# Position by position: a minibinder on a MerR-type helix-turn-helix domain

The target is an HTH merR-type domain-containing protein from Paenibacillus, and the sequence used may be one domain of it.

Target sequence: MLSYILDGAASLLGLTPLELKQYLQDGDSIRHIAEHQGFSAAQFSEQLLEHISMTLKEAQTSGQITQRRHEDDLQLARQQIERLVDIHEDQEF

Starting binder, a 67-residue minibinder: MRRLLRRLRRVLRRWFGRSISDRDRDEALDKGVRAYRKARAAGASPEEAARKAEDAAILTIMIIGPD

Predicted complex (target, then binder):
């Protein structure tokens, strides 16, 4: 589940997955990166959820996941997306 | 601490399933426990510290896990 969330976030931010991981390792959150790109926090979360919904729909249509798995993963993403985009390393002064 | 470890394992299983390696999971658990202890030392409630521990564990897999 989380890998397609990271892929979606990187795509929306114009980054490769590796570049996104580097920013996270440096202590940035997805929210901070998105704000530097001109997204509002709510705008980014909404667009990311739309991306996740489309990815899950494609996976279900191709038989990679069940309808139940699609619904469960989307529900988790809706419940947790704001928390996820705020996660960051607390190592900075 | 047993409850914290069970909670962290459950969170990682929910987000990543069984796709993460034992090594990566153990690293994420270690980072989570360290975050819990740091938060408690700074005065966070047990629930607040547990939430920070979950975030640290998830973040660890986001960084070291597969693409």
């Amino acid at each position: 589940m989380l890998s397609y969330i990271l892929d979606g976030a990187a795509s929306l931010l114009g980054l490769t997955p590796l570049e996104l991981k580097q920013y996270l390792q440096d202590g940035d959150s997805i929210r901070h990166i998105a704000e530097h790109q001109g997204f509002s926090a709510a705008q980014f979360s909404e667009q990311l959820l739309e991306h996740i919904s489309m990815t899950l729909k494609e996976a279900q249509t191709s038989g990679q996941i069940t309808q139940r798995r699609h619904e469960d993963d989307l529900q988790l993403a809706r419940q947790q997306i704001e928390r996820l985009v705020d996660i960051h390393e607390d190592q900075e002064f | 601490m047993r409850r914290l470890l069970r909670r962290l394992r459950r969170v990682l299983r929910r987000w990543f399933g069984r796709s993460i390696s034992d090594r990566d999971r153990d690293e994420a658990l270690d980072k989570g426990v360290r975050a819990y202890r740091k938060a408690r030392a700074a005065g966070a409630s047990p629930e607040e510290a547990a939430r920070k521990a979950e975030d640290a564990a998830i973040l660890t897999i986001m960084i070291i896990g597969p693409d």

The structures and binding effects described here are all computed: a model generated each interface, and scoring it gave a prediction, not a measurement.

## Helix 1 and the two ends of helix 3

The first variant carried Trp15Tyr, on the binder's helix 1. It was predicted to leave the stability of the complex about where it was, so the working design kept Trp15. That tryptophan had packed against the target's Met1, Leu2, Ile5, Leu76 and Gln80. Tyrosine kept only the Gln80 contact from that set, adding a hydrogen bond to it and packing on the target's Leu84. Elsewhere, binder Lys52 gained a salt bridge with the target's Asp90, while binder Met62 lost its packing on Leu84. The new polar contacts may have roughly paid for the lost nonpolar ones.

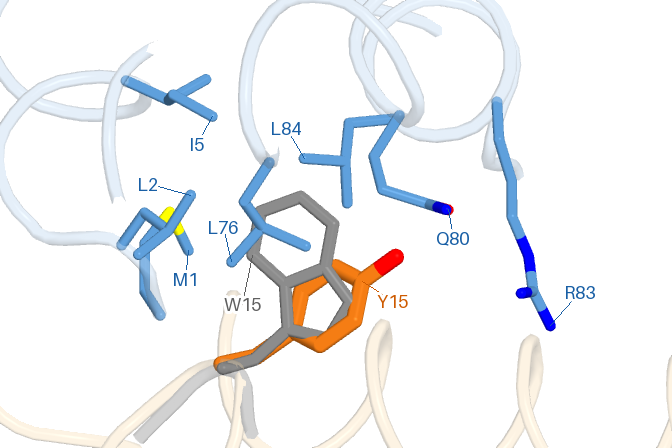
Close-up of Trp15Tyr, with the old side chain in gray, the new one in orange and target residues including Met1, Leu2, Leu76, Gln80 and Leu84 in blue. In every panel, a dashed line is a polar contact in that particular model; the description keeps to bonds found in a majority of the models.

Ile63Phe came next, near the end of the binder's helix 3. This edit was predicted to destabilize the complex, and isoleucine stayed. Ile63 had rested on Leu24 and Gln25 of the target, a small patch that is part nonpolar and part polar. The model did not place the phenylalanine with confidence, so its contacts cannot be read. One plausible reason for the loss is that the larger ring did not fit where isoleucine had.

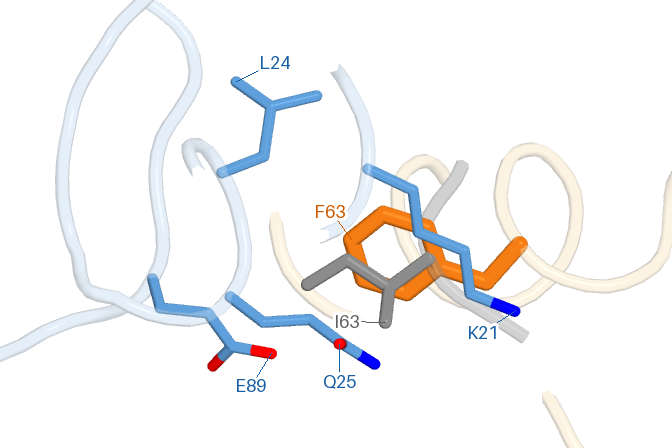
Close-up of Ile63Phe, with the target's Lys21, Leu24, Gln25 and Glu89.

Arg51Gln, at the other end of helix 3, replaced a charged side chain with a neutral one. No clear change in stability was predicted, and Arg51 was retained. The arginine had lain along the target's Arg83, packing on it despite the matching positive charges. Glutamine removed the like charge but made only slight contact with Arg83. Less repulsion and less packing may have cancelled out.

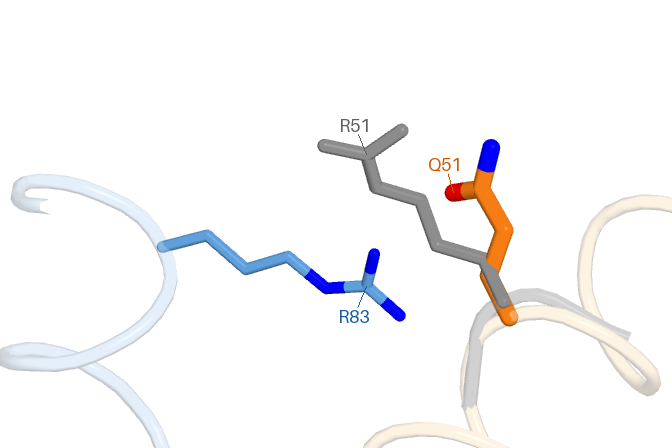
Close-up of Arg51Gln beside the target's Arg83.

In the Arg14Ser variant, a long side chain on helix 1 gave way to a very short one. The prediction was again roughly neutral, and the working design did not change. Arg14 had packed on the target's Leu76, whereas serine hardly reached it. Binder Arg51 also lost its packing on the target's Arg83. That so little followed suggests that neither contact was contributing much to the predicted stability.

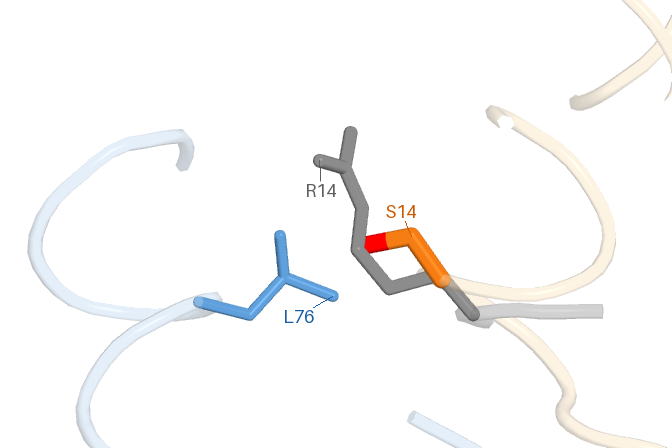
Close-up of Arg14Ser, with the target's Leu76.

## The middle of helix 3, and position 14

Leu59Phe altered a residue in the binder's helix 3 that faces the target's C-terminal loop. It was predicted to destabilize the complex, so Leu59 remained. Leucine had packed on the target's Ile87, His88 and Glu89. Phenylalanine kept all three and added Leu24, but binder Met62 lost its own packing on Leu24, and binder Arg51 came away from Arg83. The bigger ring may have taken space that Met62 had been using.

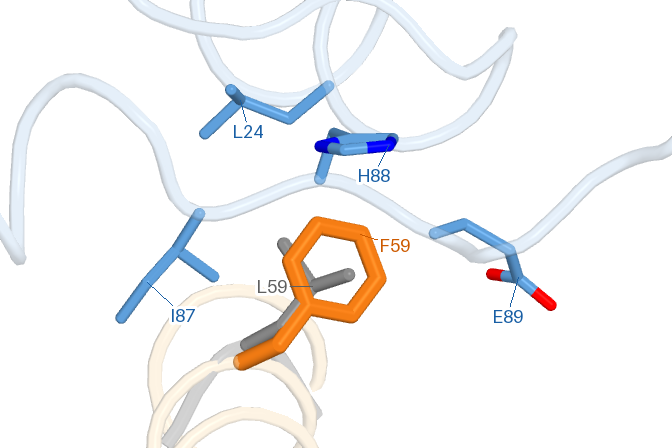
Close-up of Leu59Phe, with the target's Leu24, Ile87, His88 and Glu89.

Ile63Trp put an even larger aromatic side chain at position 63. A loss of stability was predicted, and the isoleucine was kept. As before, the starting point was packing on the target's Leu24 and Gln25, and as with phenylalanine, the new side chain had no reliable position in the model. Both results fit the idea that this spot has limited room, though without readable contacts that remains a guess.

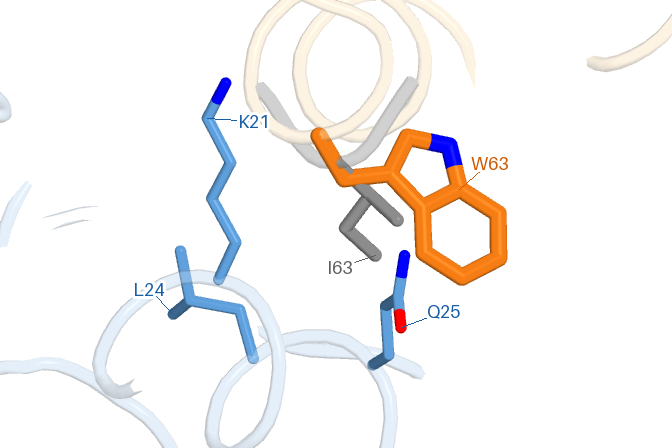
Close-up of Ile63Trp, with the target's Lys21, Leu24 and Gln25.

With Met62Lys, a nonpolar side chain on helix 3 became a charged one. The variant was predicted to destabilize the complex strongly, and Met62 stayed in the working design. Methionine had been packed among three leucines of the target, Leu2, Leu24 and Leu84. Where the lysine would go was too uncertain to list contacts for it. Still, a positive charge is poorly suited to such greasy surroundings, which probably accounts for much of the predicted loss.

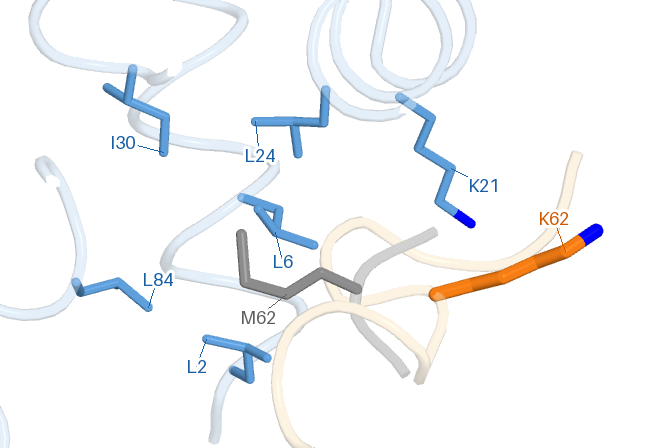
Close-up of Met62Lys, laid onto the earlier design's pose, with target residues including Leu2, Leu24 and Leu84.

Arg14Val returned to position 14, this time with a compact nonpolar side chain. Predicted stability hardly moved, and Arg14 was kept. Valine packed on the target's Leu76 just as arginine had, while the neighboring binder Trp15 lost its contact with the target's Ile5. Together with the serine result, this suggests that the contact with Leu76 was of little consequence in this design, whether it was kept or mostly given up.

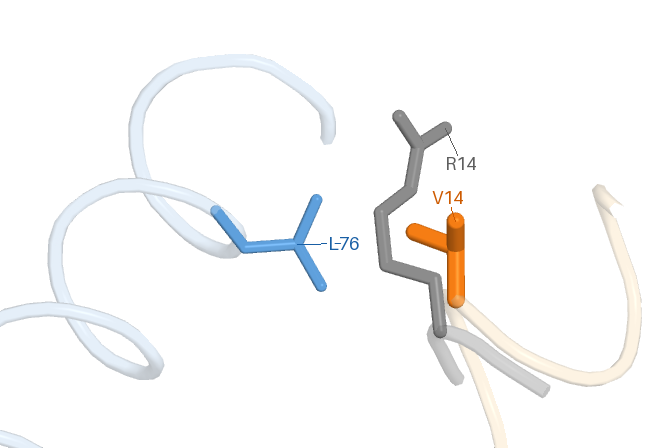
Close-up of Arg14Val, with the target's Leu76.

Leu59His exchanged leucine for a smaller, more polar ring than phenylalanine. It was predicted to be about as stable as the working design, which therefore kept its leucine. Histidine held on to Ile87, His88 and Glu89 of the target and its side chain added a hydrogen bond to the backbone of the target's Leu24. Binder Arg51 lost its packing on Arg83. The new hydrogen bond may have made up for the loss of leucine's nonpolar character.

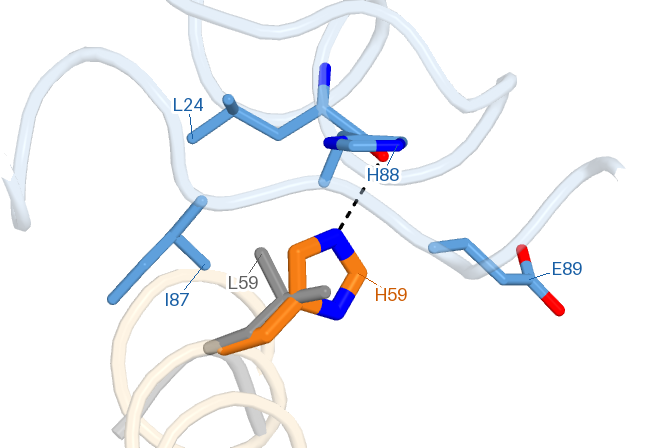
Close-up of Leu59His, with the target's Leu24, Ile87, His88 and Glu89.

Leu59Glu brought a negative charge to the same position. This edit was predicted to destabilize the complex, and Leu59 was retained. The model gave no trustworthy placement for the glutamate, so what replaced leucine's packing is unknown. The surroundings offer a likely reason: the target's Ile87 is nonpolar, and its Glu89 carries the same charge as the newcomer.

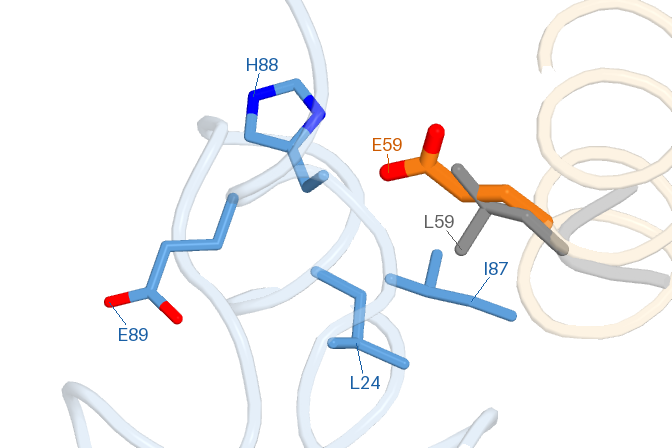
Close-up of Leu59Glu, with the target's Leu24, Ile87, His88 and Glu89.

## Helix 1 and the target's C-terminal end

Trp15Leu replaced the helix 1 tryptophan with a smaller, nonaromatic side chain. It was predicted to stabilize the complex, and Leu15 was carried forward into the working design. The contacts do not explain this gain. Of tryptophan's five target neighbors, leucine kept only Gln80, and binder Met62 lost its packing on the target's Leu84. Binder Lys52 did gain a salt bridge with the target's Asp90, but the neutral tyrosine variant had gained the same one. A bulky aromatic may simply have been a poor fit here.

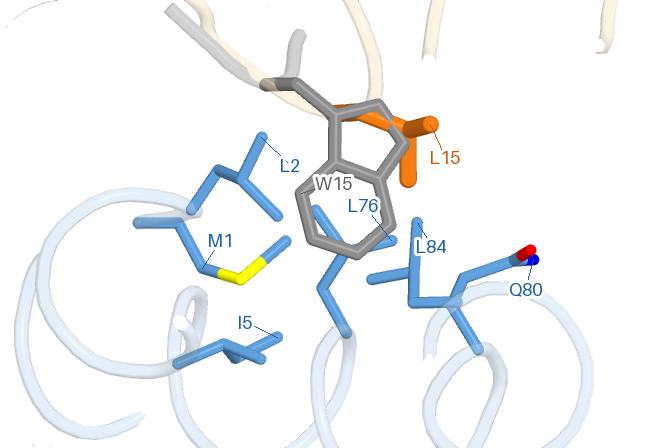
Close-up of Trp15Leu, with target residues including Met1, Leu2, Ile5, Leu76 and Gln80.

Lys52His, on helix 3, acted on that same salt-bridging lysine. The variant was predicted to stabilize the complex, and His52 joined Leu15 in the working design. Histidine exchanged the salt bridge with the target's Asp90 for a hydrogen bond, and it also packed on the target's Phe93. Other parts of the binder closed in on Phe93 too: Ala39 and Ala44 packed on it, and the Lys38 side chain formed a hydrogen bond to its backbone. A flat, partly nonpolar ring probably suits an aromatic neighbor better than lysine does.

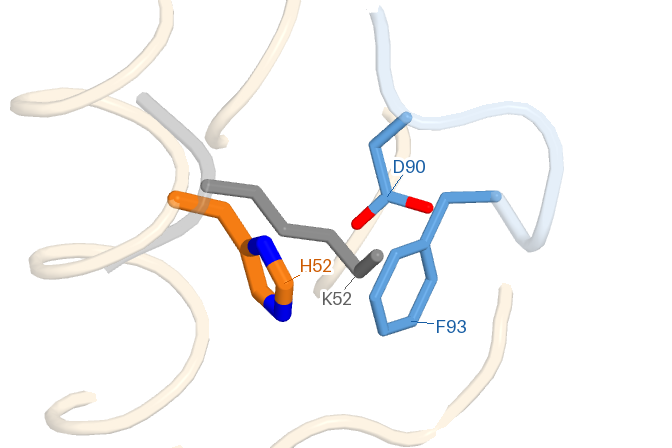
Close-up of Lys52His, with the target's Asp90 and Phe93.

Lys38Arg, on the binder's helix 2, kept the positive charge but changed the group that carries it. Little or no change in stability was predicted, and Lys38 stayed. Lysine had packed on the target's Phe93 and hydrogen-bonded to its backbone; arginine kept the packing alone. Two other contacts went as well, Arg51 on the target's Arg83 and the His52 hydrogen bond to Asp90. The retained packing on Phe93 may be what mattered most at this position.

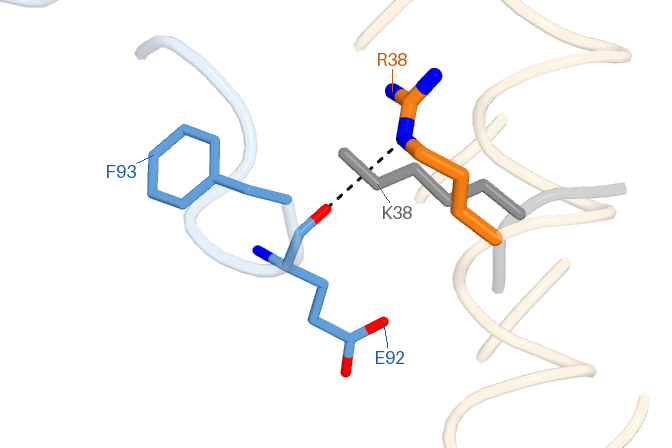
Close-up of Lys38Arg, with the target's Glu92 and Phe93.

Leu59Trp tried the largest side chain at position 59. It was predicted to destabilize the complex, so the leucine remained. Tryptophan still packed on the target's Ile87, His88 and Glu89, and binder His52 now packed on Asp90. However, binder Lys38 lost both its packing on Phe93 and its hydrogen bond to that residue's backbone. As with phenylalanine, the extra bulk may have disturbed neighboring contacts.

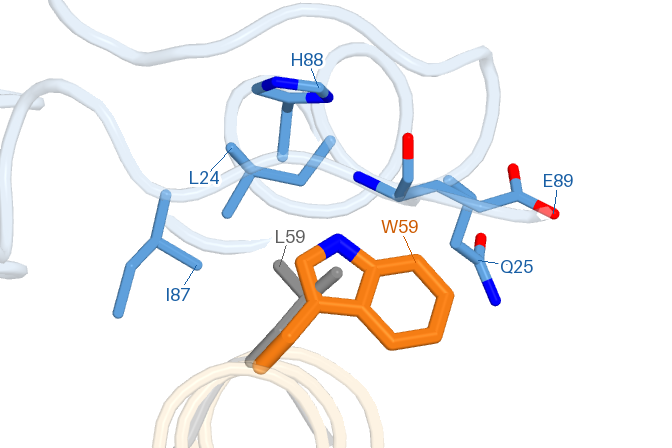
Close-up of Leu59Trp, with target residues including Leu24, Ile87, His88 and Glu89.

Phe16Val trimmed an aromatic residue on helix 1 to a small aliphatic one. A gain in stability was predicted, and Val16 was added to Leu15 and His52 in the working design. Like phenylalanine before it, valine packed on the target's Leu2. Around it, binder Ile58 gained packing on Leu2 and Leu84, and Leu15 formed a backbone-to-backbone hydrogen bond with Leu2. The His52 hydrogen bond to Asp90 was lost. The smaller side chain may have let its neighbors sit closer to the target.

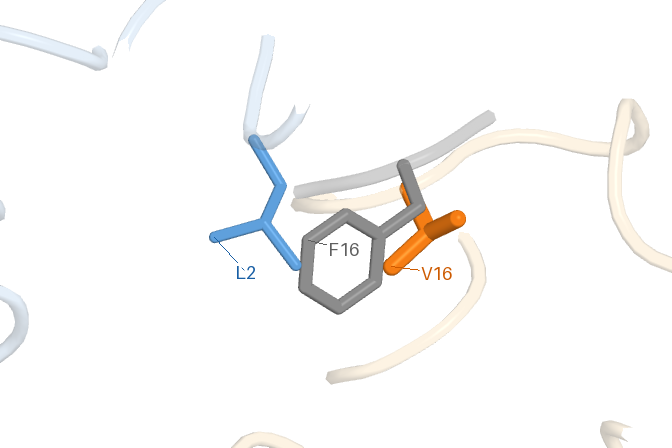
Close-up of Phe16Val, with the target's Leu2.

## Around the target's Leu2, Leu84 and Arg83

Leu15Phe put an aromatic ring back at position 15, now beside Val16. It was predicted to destabilize the complex, and Leu15 was kept. On paper the ring did more: besides leucine's packing on the target's Leu76 and Gln80, it touched Met1, Leu2 and Leu84, and the backbone hydrogen bonds extended to Met1. But binder Ile58 lost its packing on Leu84, perhaps because the ring now occupied that space. More contacts did not mean a better prediction.

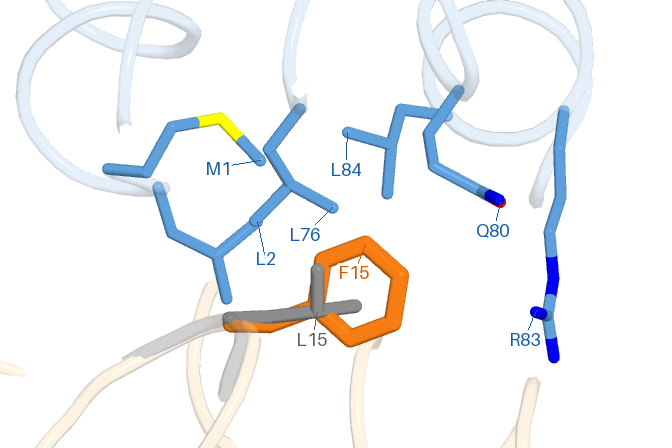
Close-up of Leu15Phe, with target residues including Met1, Leu2, Leu76, Gln80 and Leu84.

Met62Ile swapped one nonpolar side chain for another on helix 3. Even so, a large loss of stability was predicted, and Met62 stayed. Methionine had packed on the target's Leu2, Leu6 and Leu24; isoleucine, which is shorter, no longer touched Leu24. Nearby, Val16 lost Leu2, and Ile58 lost both Leu2 and Leu84. Some contacts appeared in exchange, among them a His52 hydrogen bond to Asp90, but they evidently did not compensate. Methionine's length seems to matter as well as its nonpolar character.

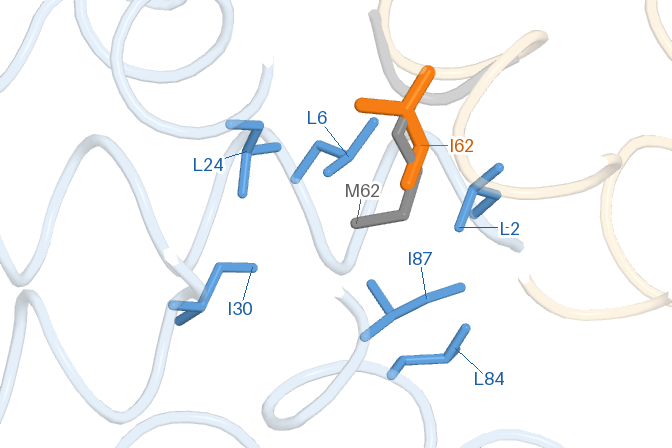
Close-up of Met62Ile, with target residues including Leu2, Leu6, Leu24 and Leu84.

Glu54Trp replaced an acidic residue on helix 3 with a large aromatic one. The variant was predicted to destabilize the complex strongly, and Glu54 was retained. The glutamate had formed a salt bridge with the target's Arg83. Tryptophan packed on Arg83, Leu84 and Ile87 instead, while Arg14 lost a hydrogen bond to Gln79, Leu15 its packing on Gln80, and Ala44 its packing on Phe93. Giving up a negative charge beside an arginine is the likeliest cause.

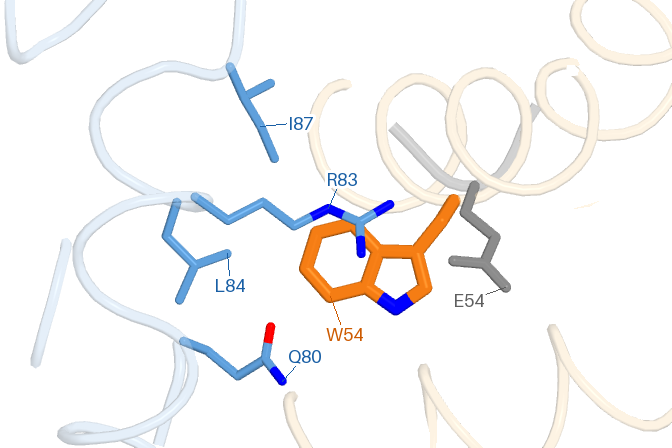
Close-up of Glu54Trp, with the target's Gln80, Arg83, Leu84 and Ile87.

## The final design

The best design overall combined Trp15Leu, Lys52His and Phe16Val, and its complex was predicted to be far more stable than the starting one.

Final binder: MRRLLRRLRRVLRRLVGRSISDRDRDEALDKGVRAYRKARAAGASPEEAARHAEDAAILTIMIIGPD

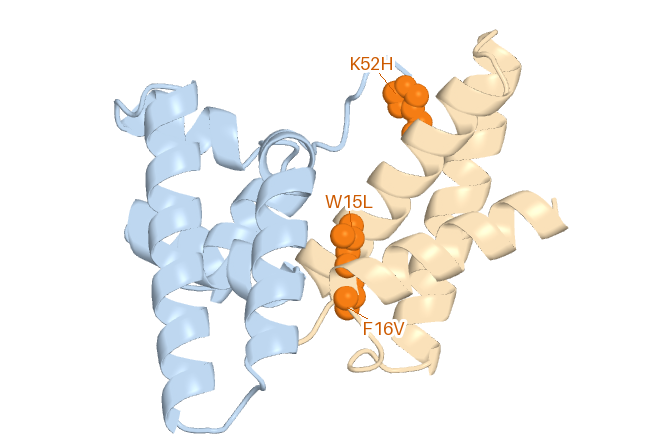
The whole final complex, with the target in pale blue, the binder in pale orange and the side chains that differ from the start as orange spheres.

## What this target wants from a binder

The predictions favor a nonpolar core with charge at its edge. At the core, binder position 62 calls for a long, flexible, nonpolar side chain among the target's Leu2, Leu6 and Leu24. Methionine was far better than either lysine or isoleucine there. Position 63, against the target's Leu24 and Gln25, favors isoleucine over large aromatics.

On helix 1, compact aliphatic residues look best beside the target's Leu2, Leu76 and Gln80. Leucine was favored over the aromatics at position 15, and valine over phenylalanine at position 16, though that second lesson rests on a single comparison.

At position 59, facing the target's Ile87, His88 and Glu89, leucine is a sound choice and histidine an acceptable one, while a negative charge or a larger aromatic is best avoided. At position 54, an acidic residue should be kept to pair with the target's Arg83. Asp55 makes a similar salt bridge but was never varied.

The target's Phe93 welcomes a histidine at position 52 and a positively charged side chain at 38, with small alanines close by. Positions 14 and 51 tolerated change in the starting design, so they may be good places to adjust other properties. Above all, counting contacts is a poor guide here: several larger side chains touched more of the target, or just as much, and were still predicted to bind less well.